# Nanobody design against a Xanthomonadaceae DUF4224 domain-containing protein

Target: MTALTLSKSEVAQLTRSPQKARQVAFLVRNGIRHYIDAYGWPVVMRSTVEGRDAPSRPEKPKWSPGLI

Starting nanobody, numbered sequentially along its chain: DVQLVESGGGLVQAGGSLRVSCAASGRTDSIYTMGWFRQAPGKEREFVAAINLVVSKTYYADSVKGRFTISRDSAKNTVYLQMNSLKPEDTAVYYCAASKAPTDIRYYLEEEYDYWGQGTQVTVSS

Predicted complex (target, then binder):
């Protein structure tokens, strides 16, 4: 059973603190997407901290990325 | 700061196995990804494998999938690369690398890694 969100220990490792206020400050300072539960604890999706694989497509369509 | 030291390189016959290690020291709580790159003579350095230290997810170059396994010691800041079914084409200097990026890292890109070891030679004879 793989949880969709990080465990408390994983969030503490990511943010380098067991304190919820410091955890939230770290996430905000670093622009890391998160949610706040009813008790003030940050909730971080596992996919948010996972990296990106090499692209499987070798080519991209021509387009201008700066317009969005 | 962070220091990375590779060990375990050597000479091995084709079809054989070898395990290399990378020990991280210093401000190791600041690193979130560790990986391996390799450089053969006359070639550009290429990605081999990486592990995300928060969630323990692993990533591999296509050329090594199924033969190499990256792992870590949960009690230490050490990663290992177990290399099985070695081929002469695997001959290279293997470099350990580490990244401070907490999210959104592209594991295969050298530019994502902030710290590098000095490398360990792996030689696979035919």
């Amino acid at each position: 059973m793989t949880a969709l969100t990080l465990s408390k220990s994983e969030v503490a490792q990511l943010t380098r603190s067991p304190q919820k206020a410091r955890q939230v400050a770290f996430l905000v300072r670093n622009g890391i997407r998160h949610y706040i539960d009813a008790y003030g604890w940050p909730v971080v999706m596992r996919s948010t901290v996972e990296g990106r694989d090499a692209p499987s497509r070798p080519e991209k369509p021509k387009w201008s990325p700066g317009l969005i | 700061d962070v220091q990375l030291v590779e060990s375990g390189g050597g000479l091995v016959q084709a079809g054989g196995s070898l395990r290399v290690s990378c020990a991280a020291s210093g401000r190791t709580d600041s690193i979130y990804t560790m990986g391996w790159f390799r450089q053969a003579p006359g070639k550009e350095r290429e990605f081999v494998a990486a592990i995300n230290l928060v969630v323990s997810k692993t990533y591999y170059a296509d050329s090594v999938k199924g033969r190499f396994t990256i792992s870590r010691d949960s009690a230490k800041n050490t990663v290992y690369l177990q290399m099985n079914s070695l081929k002469p084409e695997d001959t290279a200097v293997y470099y350990c690398a580490a990244s401070k990026a907490p999210t959104d890292i592209r594991y295969y890109l050298e530019e994502e890694y902030d710290y590098w070891g000095q490398g360990t030679q792996v030689t696979v004879s035919s």

All structures and binding outcomes here are computed predictions rather than measurements.

## Trial 1

Together, p.Asp29Ser (CDR1), p.Val55Ile (CDR2) and p.Asp104Arg (CDR3) are predicted to be neutral, so the starting design remains the reference. Ser29 keeps the backbone hydrogen bond to target Arg16, while Ile55 trades target Arg46 for Glu50 and stays against Val49. Arg104 gives up a salt bridge to target Arg52 but gains a backbone bond to Thr48. Gains and losses may cancel.

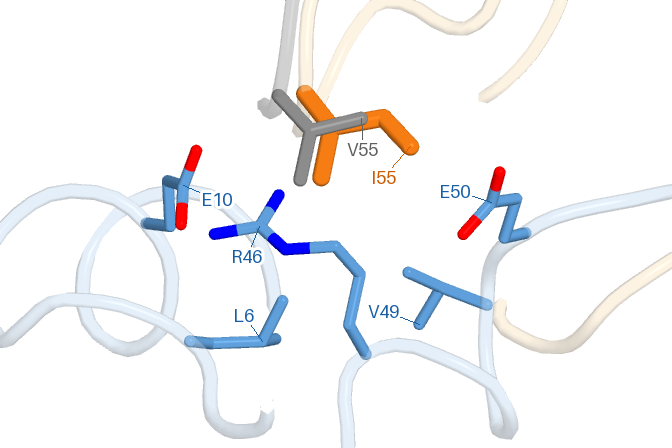
p.Val55Ile near target Arg46, Val49 and Glu50, with the old side chain gray, the new one orange and target residues blue. Throughout, dashed lines are the polar contacts of just the one model drawn; the text follows the consensus of the predictions, so the two can differ.

## Trial 2

With p.Asp104Glu and p.Tyr108Trp in CDR3, predicted affinity falls. Glu104 keeps the negative charge but not the bridge to target Arg52, and the bulkier Trp108 loses target Asp53. Binder Ile105 also loses its backbone bond to target Arg52, suggesting a poorer fit for the loop.

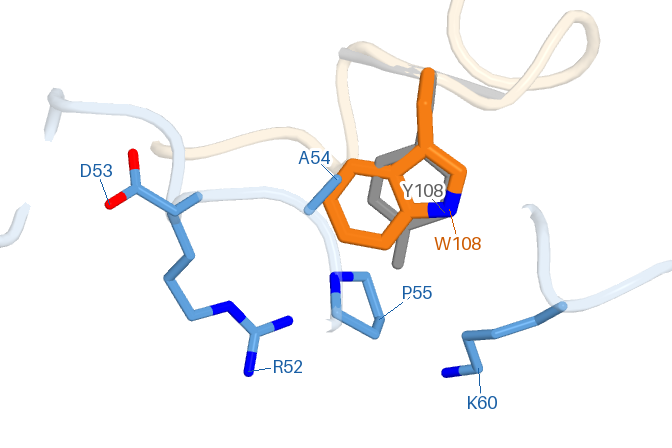
p.Tyr108Trp near target Asp53, Ala54 and Pro55, with the old binder overlaid on the new pose.

## Trial 3

The combination of p.Val54Ile and p.Tyr59Gln (CDR2) with p.Tyr107Arg (CDR3) is predicted to be harmful. Ile54 moves from target Glu10 to Gln13, and Gln59 lacks tyrosine's hydrogen bond to the target Gly51 backbone. Arg107 bonds to the target Glu50 backbone but stops packing against Gly51 and Arg52. Flat rings may suit this stretch better than flexible polar chains.

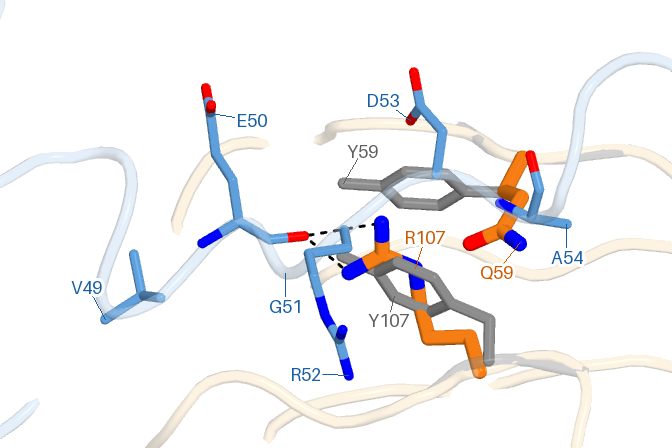
p.Tyr107Arg and p.Tyr59Gln near target Glu50 to Asp53, with the old binder overlaid on the new pose.

## Trial 4

Predicted affinity falls sharply with p.Ser30Lys and p.Tyr32Ala (CDR1) plus p.Leu53Gln (CDR2). No reliable pose emerges. In the reference, binder Ser30 only grazes the target and binder Leu53 bonds through its backbone to target Gln13. Binder Tyr32 both packs against and hydrogen-bonds to target Leu14 and Arg16, so its loss is a plausible, unisolated cause.

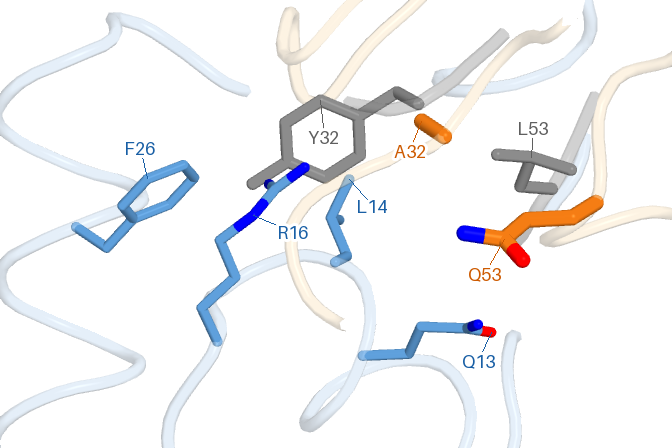
p.Tyr32Ala and p.Leu53Gln near target Gln13, Leu14 and Arg16.

## Trial 5

Three CDR3 changes, p.Pro102His, p.Asp104Gly and p.Glu111Ser, are predicted to be beneficial and become the reference. His102 adds target Phe26 and Asn30 to proline's contact with Ile32. Gly104 exchanges the salt bridge for a backbone bond to target Thr48, perhaps because glycine lets the chain approach closely. Binder position 111 has no consistent contact before or after.

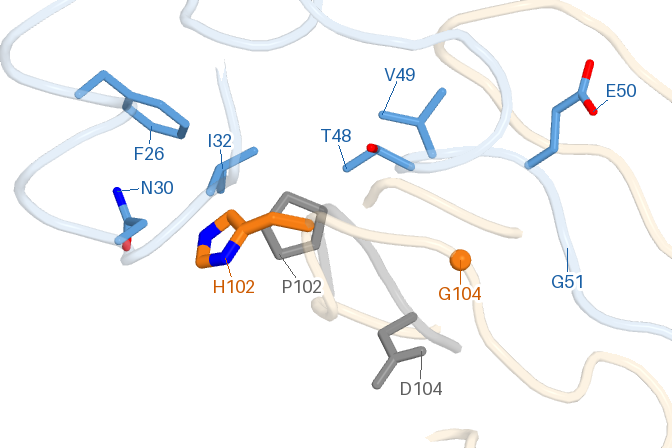
p.Pro102His and p.Asp104Gly near target Phe26, Asn30, Ile32 and Thr48.

## Trial 6

In CDR2, p.Asn52Arg with p.Lys57Gln is predicted to be strongly deleterious. The complex cannot be modelled with confidence. In the reference, binder Asn52 hydrogen-bonds to the target Val49 backbone and binder Lys57 pairs with target Glu50. Arginine may be too long for that spot, and glutamine cannot supply the charge.

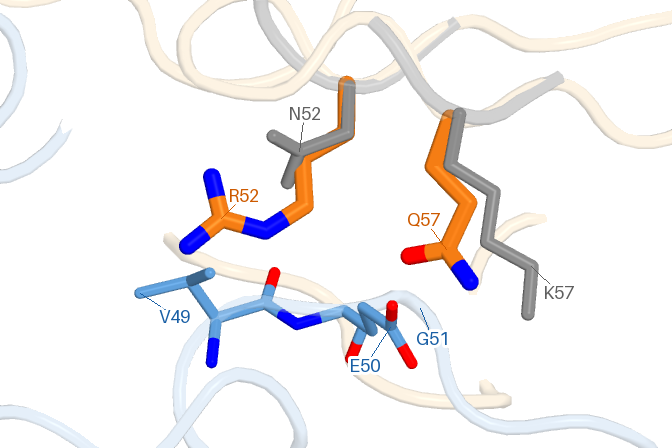
p.Asn52Arg and p.Lys57Gln near target Val49 and Glu50, overlaid on the earlier pose.

## Trial 7

Changing all three loops with p.Asp29Tyr, p.Tyr59Glu and p.Tyr108Trp is predicted to be very harmful. Tyr29 keeps the contacts with target Arg16, and Trp108 covers more of target Arg52 to Pro55. Glu59, however, loses the bond to target Gly51 and brings negative charge beside target Asp53, probably repelling it. Binder Lys57 also loses its salt bridge.

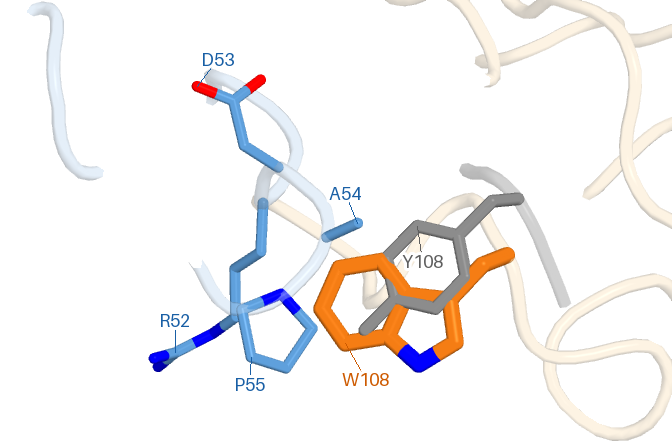
p.Tyr108Trp near target Arg52, Asp53, Ala54 and Pro55.

## Trial 8

The CDR2 pair p.Leu53Ile and p.Tyr59Leu makes predicted affinity fall steeply. Ile53 loses the backbone bond to target Gln13. Leu59 rests against target Asp53 but has no hydroxyl to offer Gly51. That bond disappears with glutamine, glutamate and leucine alike, suggesting that it matters, although each came with other changes.

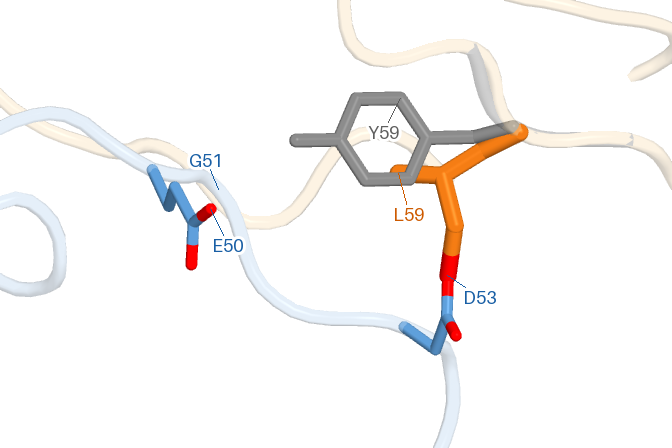
p.Tyr59Leu near target Glu50, Gly51 and Asp53.

## Trial 9

In CDR3, p.His102Pro and p.Gly104Arg are together predicted to be deleterious. Pro102 keeps target Phe26 and Ile32 but loses Asn30. Arg104 retains the backbone bond to target Thr48 and adds packing, yet sits near the like-charged target Arg52. Repulsion may contribute, though Arg104 was part of a neutral combination in trial 1.

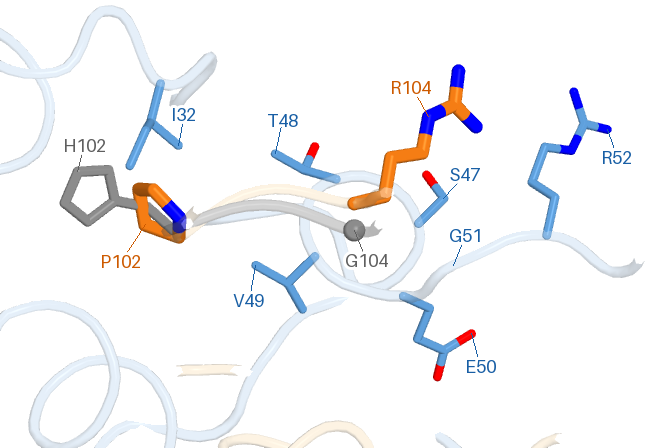
p.Gly104Arg and p.His102Pro near target Ile32, Thr48 and Arg52.

## Trial 10

Predicted affinity rises with p.Val55Leu (CDR2) and p.Tyr108Lys (CDR3), and both are carried forward. Where valine only brushed the target, the longer Leu55 packs against its Arg46, Val49 and Glu50. Lys108 replaces ring packing with a salt bridge to target Asp53. Better filling and complementary charge could each contribute.

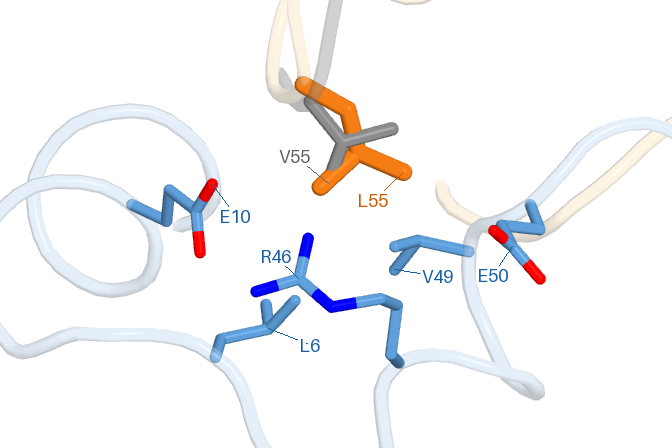
p.Val55Leu near target Arg46, Val49 and Glu50.

## Trial 11

Combining p.Lys100Ala and p.His102Pro in CDR3 is predicted to be highly deleterious. No dependable pose results. Binder His102 had lain against target Phe26, Asn30 and Ile32, whereas binder Lys100 had no lasting contact. Lysine might support the loop's shape, but the contacts do not explain so large a loss.

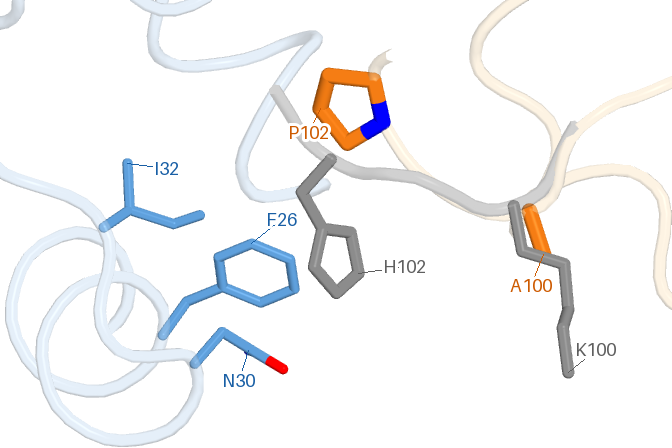
p.His102Pro and p.Lys100Ala with target Phe26, Asn30 and Ile32, overlaid on the earlier pose.

## Trial 12

Together, p.Asn52His (CDR2), p.Ala101Ser and p.His102Pro (CDR3) are predicted to be helpful, giving a new reference. His52 preserves the hydrogen bond to the target Val49 backbone and adds ring packing against that residue. Ser101, like alanine, makes no steady contact. Pro102 again loses target Asn30, so proline is tolerated here, and its partners may explain the earlier setbacks.

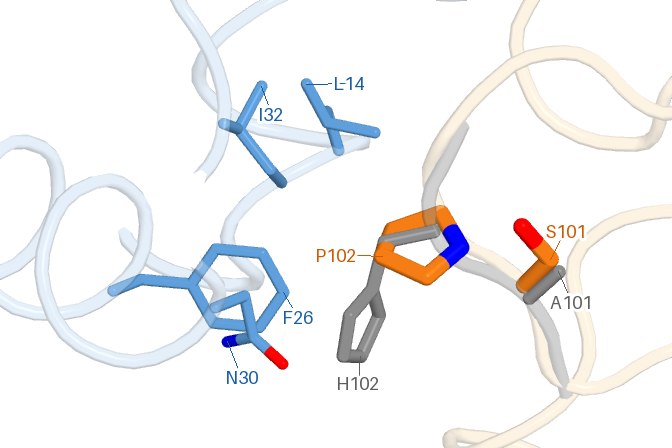
p.His102Pro and p.Ala101Ser near target Phe26, Asn30 and Ile32.

## Trial 13

With p.Leu55Val (CDR2), p.Gly104Tyr and p.Lys108Tyr (CDR3), predicted affinity falls. Val55 no longer reaches target Glu10, and Tyr108 loses the bridge to target Asp53. Tyr104 packs against target Glu50 and Gly51, but the pose shifts, possibly to accommodate its ring. Binder His52 and Tyr59 lose their hydrogen bonds to target Val49 and Gly51.

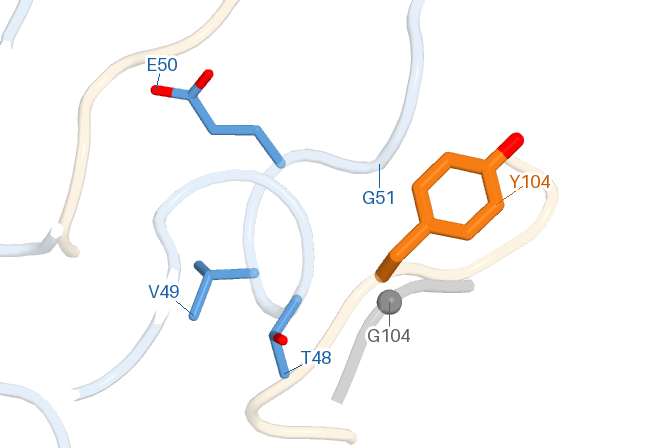
p.Gly104Tyr near target Thr48 to Gly51, with the old binder overlaid on the new pose.

## Trial 14

Reverting two positions, p.His52Asn (CDR2) and p.Lys108Tyr (CDR3), is predicted to be harmful. Asn52 keeps the bond to target Val49 without the packing. Tyr108 lies against target Asp53 and Ala54 and hydrogen-bonds to the latter's backbone, but forms no salt bridge. The histidine ring, the lysine charge or both seem to matter.

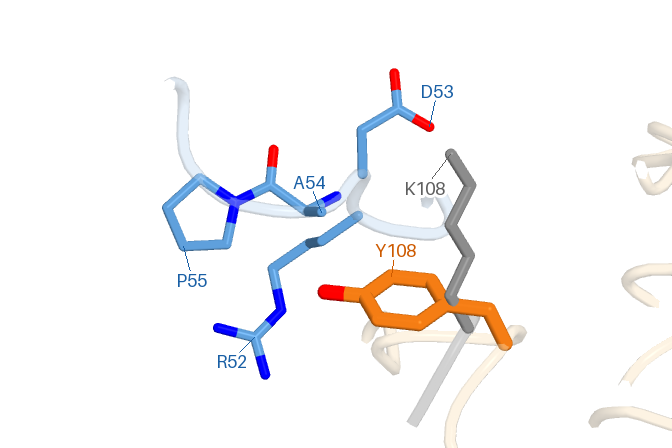
p.Lys108Tyr near target Arg52, Asp53 and Ala54.

## Trial 15

Predicted affinity falls a long way with p.Asp29Thr (CDR1), p.Val54Ala (CDR2) and p.Ile105Val (CDR3). Thr29 and Val105 keep their backbone bonds to target Arg16 and Arg52, while Ala54 trades target Glu10 for Leu14. Binder His52 and Gly104 lose bonds to target Val49 and Thr48. Smaller side chains may let the loops slip, though the contacts only partly explain the drop.

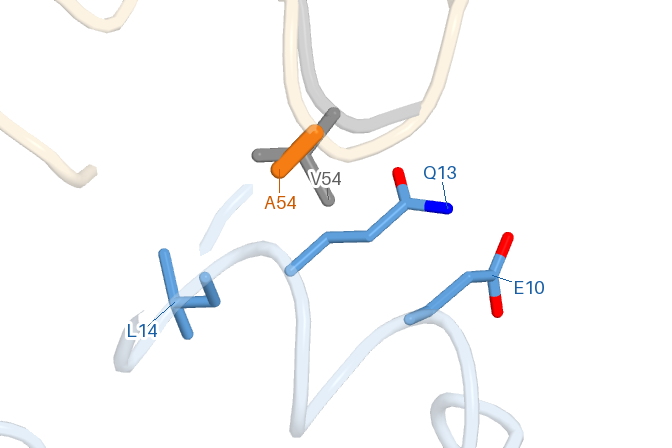
p.Val54Ala near target Glu10, Gln13 and Leu14.

## Trial 16

The set p.Ile31Asp and p.Tyr32Val (CDR1) with p.Leu55His (CDR2) is predicted to be severely deleterious. The binder cannot be placed reliably. In the reference, its Ile31 bonds through the backbone to target Arg16 and its Leu55 packs against target Glu10, Val49 and Glu50. As in trial 4, removing binder Tyr32 from target Leu14 and Arg16 may be the main cost.

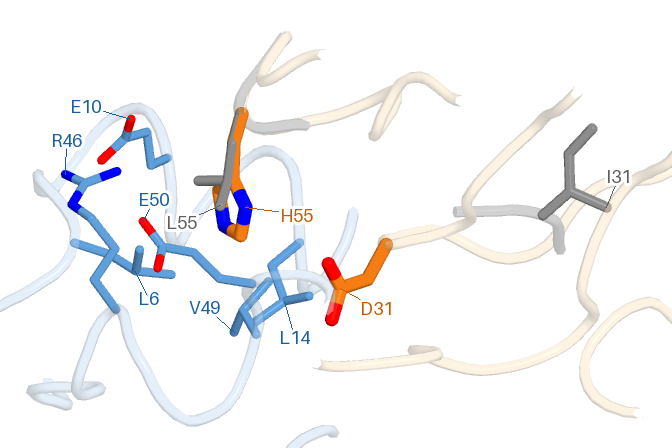
p.Leu55His and p.Ile31Asp with target Glu10, Leu14, Val49 and Glu50, overlaid on the earlier pose.

## Final design

The best design comes from trial 12 and has far higher predicted affinity than the start, with a confidently modelled interface. It carries p.Asn52His, p.Val55Leu, p.Ala101Ser, p.Asp104Gly, p.Tyr108Lys and p.Glu111Ser.

Final sequence: DVQLVESGGGLVQAGGSLRVSCAASGRTDSIYTMGWFRQAPGKEREFVAAIHLVLSKTYYADSVKGRFTISRDSAKNTVYLQMNSLKPEDTAVYYCAASKSPTGIRYKLESEYDYWGQGTQVTVSS

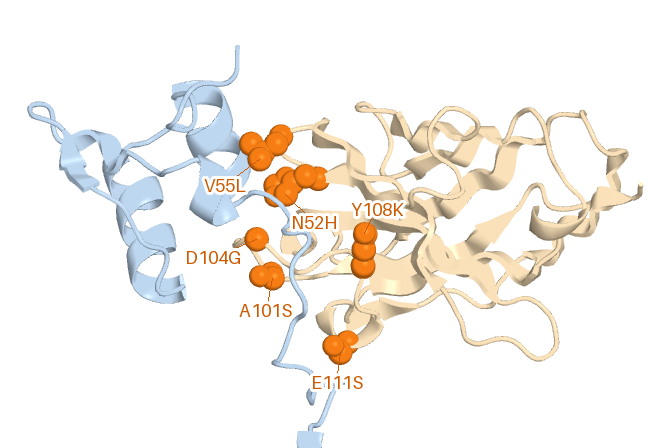
The final complex, with the target pale blue, the binder pale orange and side chains that differ from the start as orange spheres.

## What the target wants

No change was tested alone, so these preferences are inferred. The predictions favor a binder that follows the backbone of target Thr48 to Arg52. That means histidine at binder position 52, tyrosine at 59 and 107, and glycine at 104, whose backbone bonds to the target alongside that of Ile105.

They also favor lysine at binder 108 opposite target Asp53, and keeping Lys57 beside target Glu50. Against the target's helices, the binder's Tyr32 covers Leu14, its Val54 meets Glu10 and Gln13, and its Leu55 packs against Glu10 and Val49. Proline or histidine at binder 102 can cover target Phe26 and Ile32.

The predictions disfavor combinations that remove binder Tyr32, Tyr59 or Lys100, put negative charge beside target Asp53, lengthen binder residue 52 to arginine, or replace Gly104 with a bulky residue.